A phenylalanine lies along a strand of our target, with a lysine beside it and another phenylalanine two positions on, while a nearby loop mixes acidic and basic side chains. The target is an immunity 50 family protein from Pseudomonas, possibly just one domain of it.

Here is its sequence: MKFWNELDGSVFLSKVFSTPVPINAIELFGVSIDNDKNNMTIGFDIDEVPDVIPEKWSRTKFNTCRLGLEFGEVRELSMKNIPTSSKLKVEIKKTENSYLVDISTGVSVIRFTAKFVFLRGPTVYFNAERL

And here is our starting point, a 65-residue minibinder: ESREERVGDYRIYIPERRRGIYVFIISPEYLYSFLFPKSSPLASFDGALKFALKFIEELRRRERR

Backbone model:
Amino acid sequence: MKFWNELDGSVFLSKVFSTPVPINAIELFGVSIDNDKNNMTIGFDIDEVPDVIPEKWSRTKFNTCRLGLEFGEVRELSMKNIPTSSKLKVEIKKTENSYLVDISTGVSVIRFTAKFVFLRGPTVYFNAERL
Amino acid sequence: ESREERVGDYRIYIPERRRGIYVFIISPEYLYSFLFPKSSPLASFDGALKFALKFIEELRRRERR
């Protein structure tokens, strides 16, 4: 997959960006595993910032875009050296029956398969460290 | 164990878990999730699927309006 716009749940994303948003490096802020559902949610920031401003953001100062992914029926989960501040490369490969997910740096990895994936967000906020 | 079905633009995933049966319904805009505890009469693949199909039918009726 090449663009976040290809995922289910991306309708709002497509409204707030004038061009397709490439799946690229992310800054991970959260990983949540629900063992009862067998779902995994990741939360992260991307480098791109919305350029089509909806009314609800018209009075909000922001420089950062935050997305989430919810994965269902997760299998073969492996996680190593989850970073607190480094960017990770994201690869999502759609197969006939599932998704192969690899989120990694040279030393960190989050790798698994899932039956489905759903995009959450975007949301926006101001990060003073990006100045 | 898990069952997957498709109805138009909707996908249905029905995994059996320790606490019962989950139903995930994925549309282009929304992800819906339901839990049927083991005590529920809907806690079977057939019961969960019938619920999912009825739920999707109602969503489609709303979309036509």
């Amino acid at each position: 997959m090449k663009f976040w716009n290809e995922l289910d749940g991306s309708v709002f994303l497509s409204k707030v960006f004038s061009t397709p948003v490439p799946i690229n490096a992310i800054e991970l802020f959260g990983v949540s595993i629900d063992n009862d559902k067998n779902n995994m949610t990741i939360g992260f920031d991307i480098d791109e910032v919305p350029d089509v401003i909806p009314e609800k953001w018209s009075r909000t100062k922001f420089n950062t875009c935050r997305l989430g992914l919810e994965f269902g029926e997760v299998r073969e989960l492996s996680m190593k050296n989850i970073p607190t501040s480094s960017k990770l490369k994201v690869e999502i490969k759609k197969t006939e029956n599932s998704y192969l997910v690899d989120i990694s740096t040279g030393v960190s990895v989050i790798r698994f398969t899932a039956k489905f994936v759903f995009l959450r967000g975007p949301t926006v906020y101001f990060n003073a460290e990006r100045l | 164990e898990s069952r997957e079905e498709r109805v138009g633009d909707y996908r249905i995933y029905i995994p059996e878990r320790r606490r019962g049966i989950y139903v995930f319904i994925i549309s282009p805009e929304y992800l819906y999730s339901f839990l049927f505890p083991k005590s529920s009469p809907l806690a079977s693949f057939d019961g969960a699927l019938k619920f999912a199909l009825k739920f999707i039918e109602e969503l489609r009726r709303r979309e036509r309006r």

Nothing here was measured at the bench: every structure and every effect on binding is a computed prediction.

That first phenylalanine is the target's Phe116, and the binder covers it with Tyr13, Phe24, Ile26 and Leu31, all on strands. The binder's Arg17, Arg19 and Tyr22 meet the target loop holding Asp36 and Lys37. Each step edits the best design so far, which I'll call the working design.

We begin with R11M+P15A+R17W+S27G. What this does, basically, is sharply reduce predicted binding. The binder's Arg11 had a salt bridge to the target's Asp8, and Arg17 a hydrogen bond to the backbone of the target's Lys37. Losing those arginines may matter, but the variant has no reliable placement to inspect.

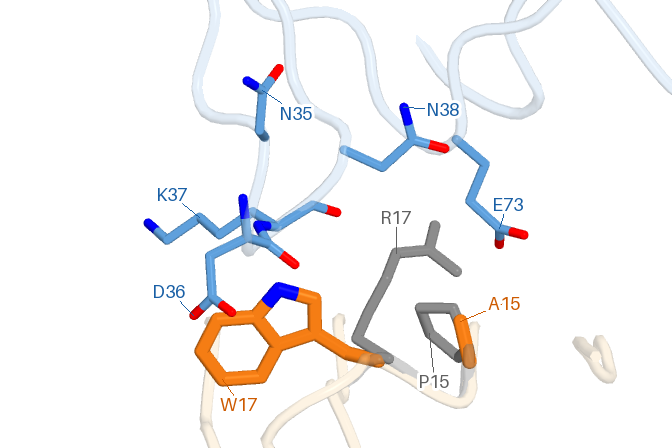
R17W and P15A, overlaid on the earlier pose near the target's Lys37, Asn38 and Glu73, with old side chains gray, new ones orange and target residues blue. Only one of the repeated predictions is pictured each time, with dashes for its possible hydrogen bonds; the text goes by what most predictions agree on, which may be fewer bonds.

With P15I+R19E+L31N in place, the binder is predicted to fall far short of the working design, and its position is uncertain. Arg19, on a loop, paired with the target's Asp36, where glutamate would be repelled. Leu31 lay against the target's Phe116 and Phe118, a surface that should suit asparagine less.

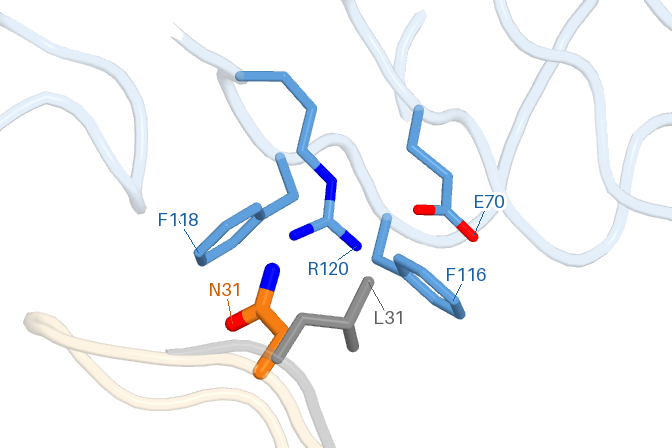
L31N, overlaid on the earlier pose beside the target's Glu70, Phe116 and Phe118.

Under F24W+P28S+L31T, predicted affinity drops steeply, again without a dependable pose. The binder's Phe24 rested against the target's Lys37, Asn39 and Phe116. Tryptophan may crowd that space while threonine underfills Leu31's, though we can't separate the effects.

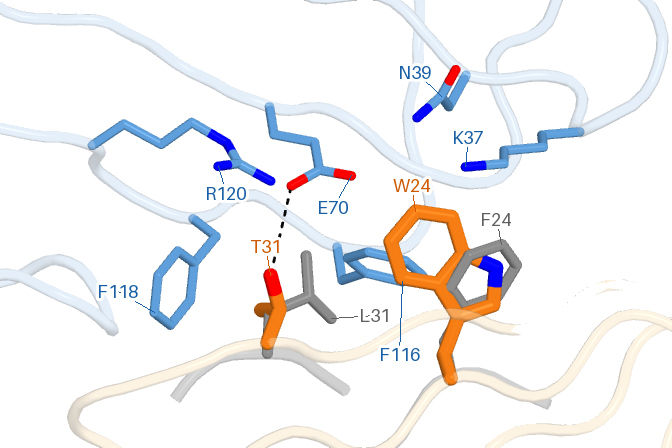
F24W and L31T with the target's Lys37, Asn39, Phe116 and Phe118.

In comparison to the working design, the binder carrying P15R shows essentially no change in predicted affinity. Proline touched the target's Glu73, and arginine adds a salt bridge there. But it also approaches the target's Arg75, and the binder's Ser2 loses its hydrogen bond to Glu73, so gains and costs may cancel. We keep proline.

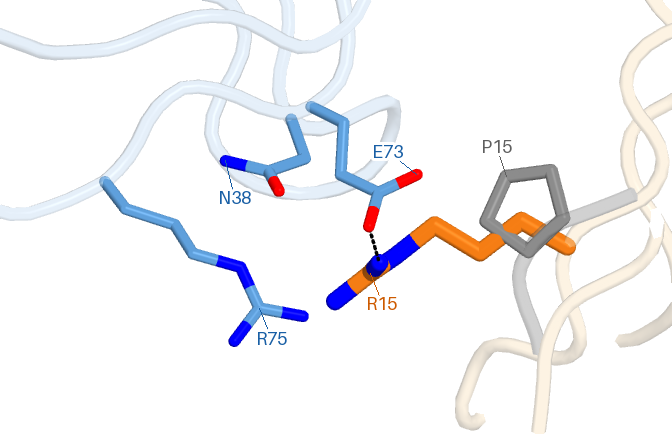
P15R with the target's Asn38, Glu73 and Arg75.

For the S33E variant, we'd expect stronger binding than the working design's. Serine, on the binder's fourth strand, only grazed the target's Lys37. Glutamate reaches along that lysine and forms a salt bridge, which apparently outweighs the like charge of the target's nearby Glu70. This becomes the working design.

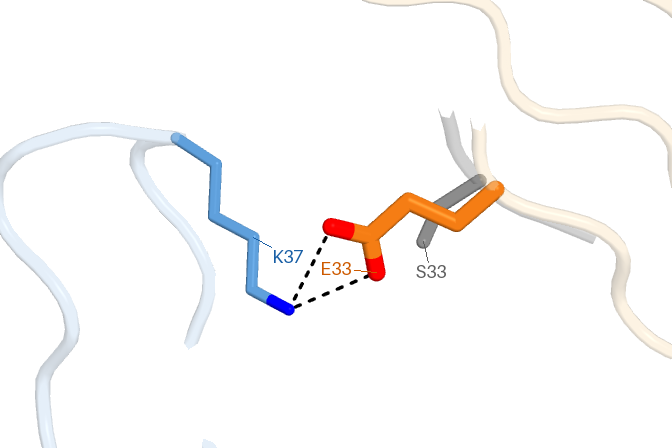
S33E and the target's Lys37.

Now R17F+Y22L+P28M+E33L. What these edits do, basically, is cut predicted binding severely, leaving no trustworthy pose. Leucines can supply neither the new salt bridge nor Tyr22's hydrogen bond to the target's Asp36. Replacing Pro28 may also loosen the binder loop whose backbone bonds to the target's Gly9.

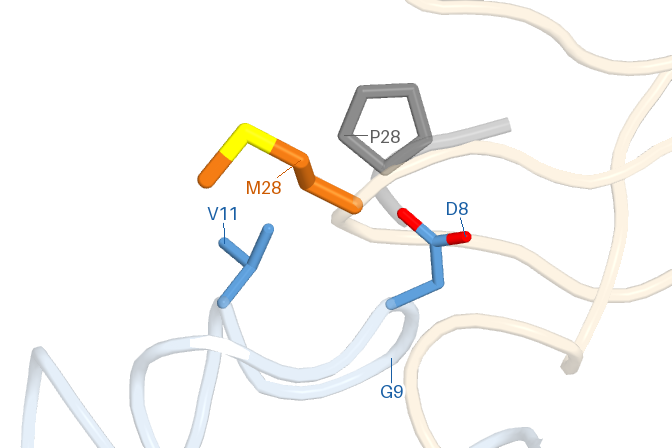
P28M, overlaid on the earlier pose near the target's Asp8, Gly9 and Val11.

With F24R in place, the binder is expected to underperform the working design badly, and it can't be placed with confidence. This time one edit is responsible. A ring lying against the target's Phe116 and Lys37 becomes a flexible positive charge, probably a poor neighbour for that lysine.

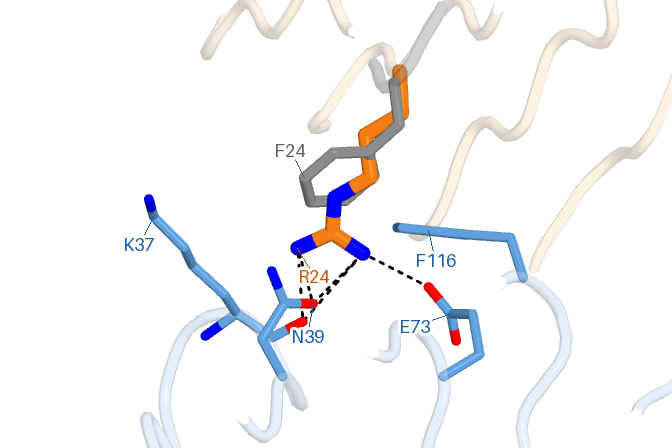
F24R with the target's Lys37, Asn39 and Phe116.

Under R11E+F24Y+E29D, computed affinity goes far down, and the pose is unresolved. Glutamate would face the target's Asp8, formerly Arg11's partner. Tyrosine adds a hydroxyl that may not fit, and aspartate shortens the side chain touching the target's Val11. Any of these could contribute.

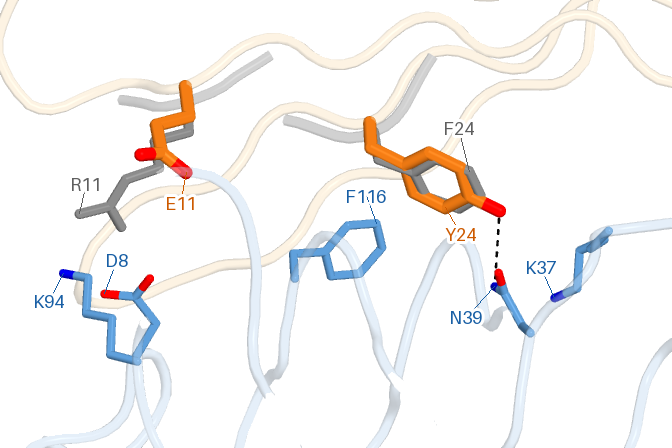
F24Y and R11E with the target's Asp8, Lys37, Asn39 and Phe116.

Compared with the working design, the binder carrying Y13F+P15R+R17G shows a gain in predicted affinity, and we carry it forward. Phe13 keeps tyrosine's contacts with the target's Lys115 and Phe116. Arg15 now turns away from the target's Glu73 to lie against Lys37 and Asn38 and hydrogen bond to the Asp36 backbone. The binder's Arg18 and Arg19 gain backbone hydrogen bonds to that aspartate, and Arg19 a salt bridge to the target's Asp34.

P15R alone was neutral earlier, so context seems to matter. Perhaps trimming Arg17, by now only loosely engaged, makes room, but no variant isolates that.

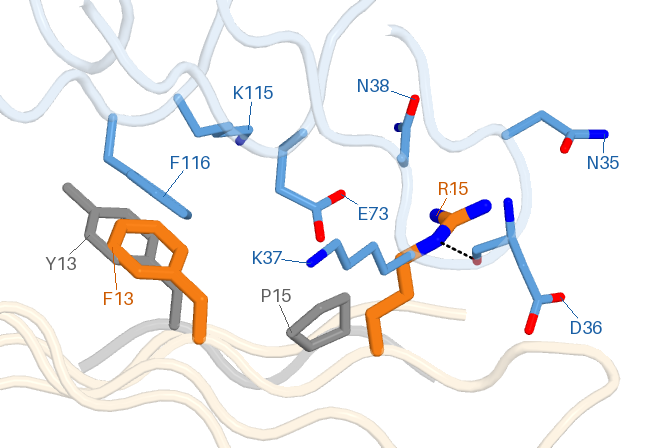
P15R and Y13F with the target's Asp36, Lys37, Asn38, Lys115 and Phe116.

For the E4D+F24L+P28Q+L31F variant, we'd expect much weaker binding than the working design's, and no convincing pose emerges. The binder's positions 24 and 31 stay hydrophobic, which hints that shape matters too, although the loss of Pro28 clouds that reading.

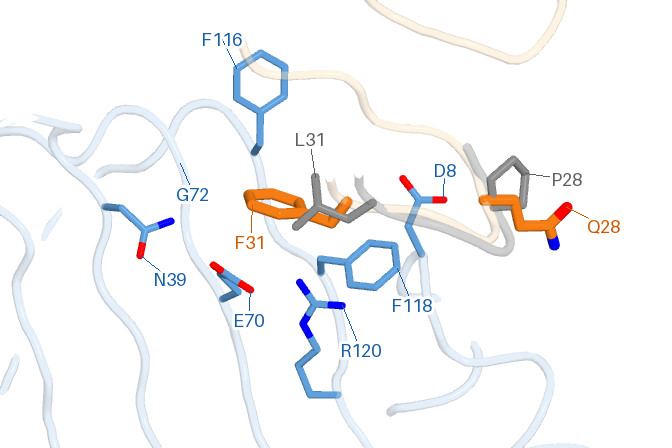
L31F and P28Q with the target's Asp8, Glu70, Phe116 and Phe118.

What R15Q+L31N+E33A does, basically, is weaken predicted binding greatly, and the binder shifts. Gln15 trades the bond to the target's Asp36 backbone for one to Asn39, Asn31 finds the target's Leu119 backbone, and Ala33 loses hold of Lys37. The binder's Phe24 also leaves the target's Phe116. The new hydrogen bonds seem poor compensation.

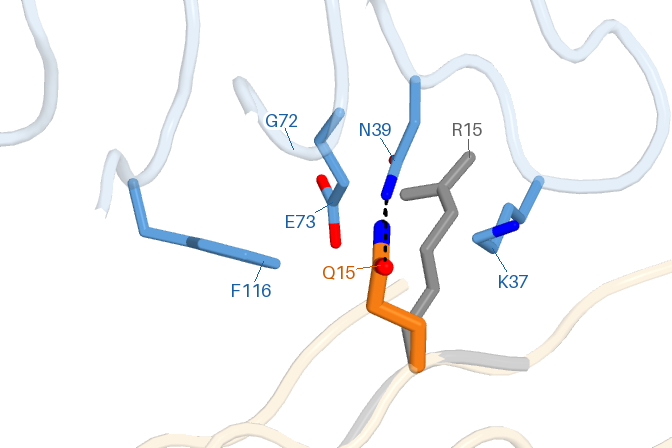
R15Q, with the old binder overlaid on the new pose, near the target's Lys37, Asn39 and Phe116.

With E4Q+R19K+L31G in place, the binder is predicted to trail the working design by a long way, with no settled position. Lysine keeps Arg19's charge but has fewer ways to bond to the target's Asp34 and Asp36. Glycine removes the side chain lying against the target's Glu70 and Phe118, and tends to destabilize strands.

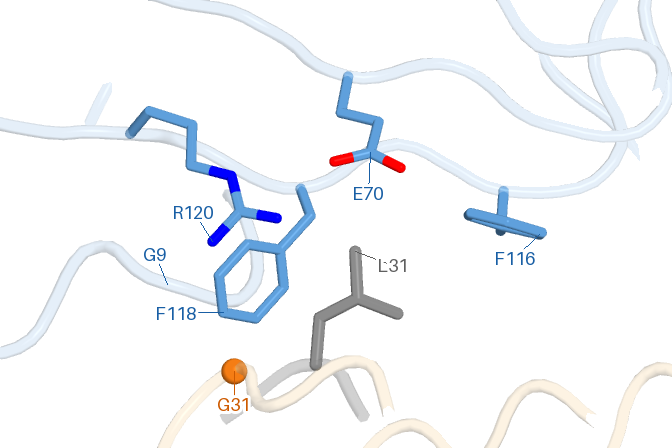
L31G, overlaid on the earlier pose beside the target's Glu70, Phe116 and Phe118.

Under Y22R, modelled affinity falls heavily, even though arginine turns tyrosine's hydrogen bond with the target's Asp36 into a salt bridge. It also brings positive charge beside the target's Lys37, and the binder's Arg15 and Arg18 lose their backbone-mediated bonds to Asp36. One attractive pair apparently costs much of the surrounding network.

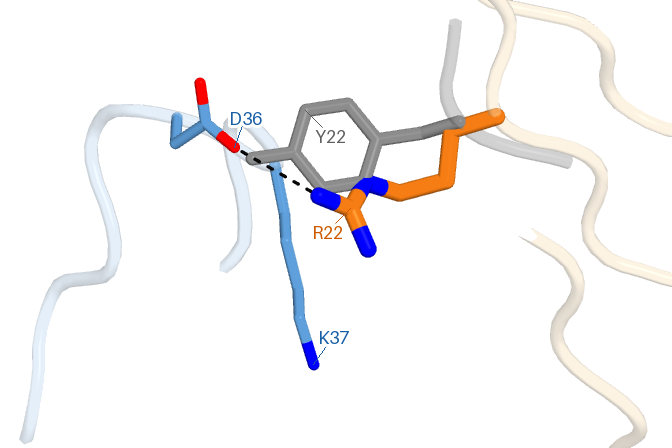
Y22R with the target's Asp36 and Lys37.

In comparison to the working design, the binder carrying R15P+Y22F+Y30R+E33S shows a large predicted loss of affinity. Pro15 returns to the target's Glu73, Phe22 keeps its packing but cannot hydrogen bond to Asp36, and Ser33 gives up the Lys37 salt bridge. The binder's Arg19 also loses the target's Asp34. The polar grip on this loop seems to unravel.

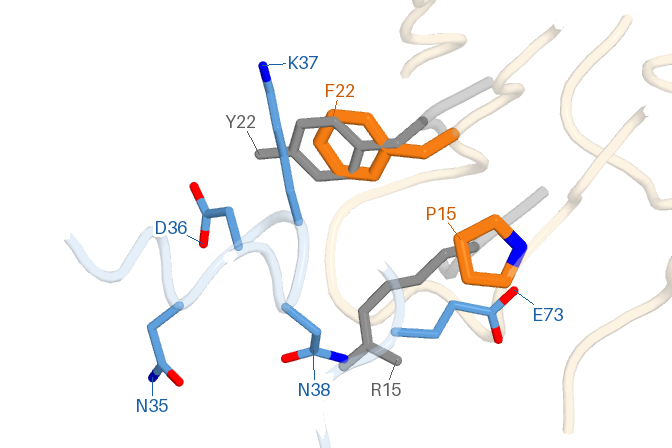
R15P and Y22F with the target's Asp36, Lys37, Asn38 and Glu73.

For the R18V+Y22Q+L31Y variant, we'd expect binding far below the working design's. Tyr31 actually adds hydrogen bonds to the target's Asn39 and Glu70. But Val18 cannot keep arginine's salt bridge to the target's Asp36, Gln22 bonds to that residue's backbone without lying against it, and Arg19 parts from Asp34. Those losses may dominate.

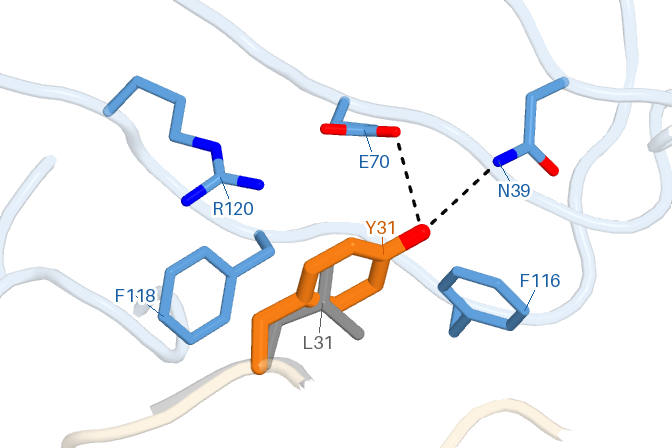
L31Y with the target's Asn39, Glu70, Phe116 and Phe118.

What G17Y+R18H+F24T does, basically, is lower predicted binding a great deal. Tyr17 gains contact with the target's Asp36, but His18 only brushes it, and Arg19 loses its bridge to Asp34. Thr24 still touches the target's Phe116, yet appears too short for Lys37 and Asn39.

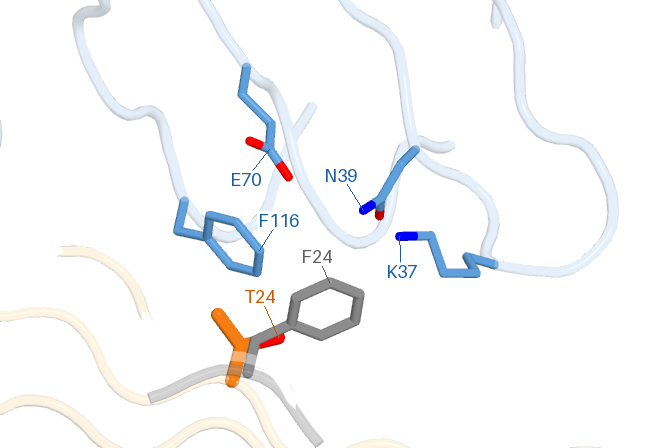
F24T with the target's Lys37, Asn39 and Phe116.

With E4Y+R15K+F24H+E29K in place, the binder is expected to underperform the working design, though less drastically. Lys15 preserves the bond to the target's Asp36 backbone, and Lys29 still touches Val11. His24 keeps the target's Phe116 but loses Lys37 and Asn39, a plausible source of the decline.

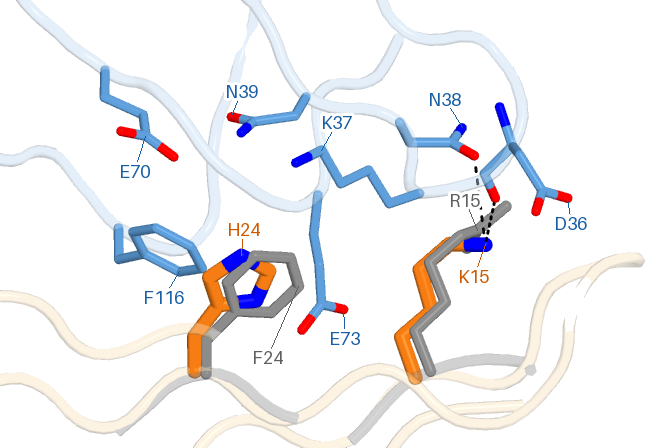
R15K and F24H with the target's Asp36, Lys37, Asn38, Asn39 and Phe116.

Under I26V+K54A+I56V+R65Q, predicted affinity goes up, and we keep all four edits. Val26 touches the target's Asp8 and Phe116 just as isoleucine did. The other three, in the binder's helix and tail, make no lasting contact with the target before or after. The contacts don't explain this gain.

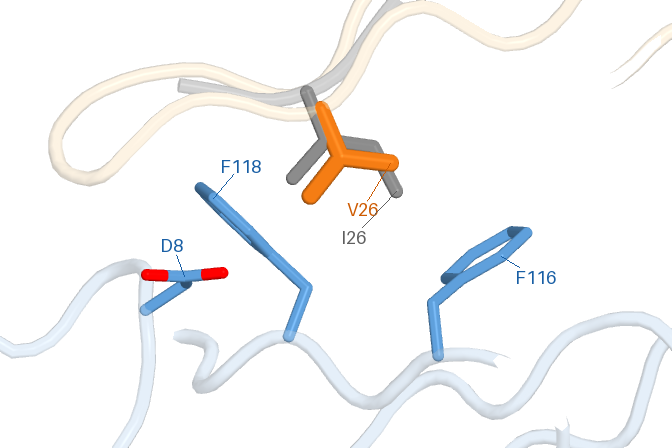
I26V with the target's Asp8, Phe116 and Phe118.

That gives our best design, with a confidently modelled interface and predicted binding far stronger than at the start. It carries Y13F+P15R+R17G+I26V+S33E+K54A+I56V+R65Q.

Its sequence is: ESREERVGDYRIFIREGRRGIYVFIVSPEYLYEFLFPKSSPLASFDGALKFALAFVEELRRRERQ

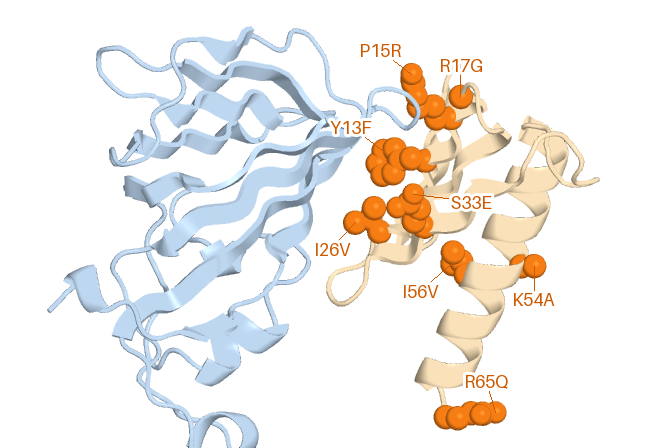
The whole final complex, target pale blue and binder pale orange, with side chains that differ from the start as orange spheres.

So what does this target want? Over its Phe116 and Phe118, the predictions favor a fitted hydrophobic surface from the binder: an aromatic ring at 13, phenylalanine at 24, valine or isoleucine at 26, and leucine at 31. Every variant replacing Phe24 or Leu31 fares worse, although only F24R is tested alone. At the edge, the binder retains Pro28, whose backbone bonds to the target's Gly9, and Arg11, which now bonds to the target's Lys115 backbone.

Along the target's Asp34 to Asn38 stretch, the predictions favor a polar network: binder arginines at 15, 18 and 19, alongside glycine at 17, with tyrosine at 22 bonding to Asp36 and glutamate at 33 pairing with Lys37. They argue against arginine at 22 or 24, beside that lysine, and against buying a new contact at the expense of the network around it.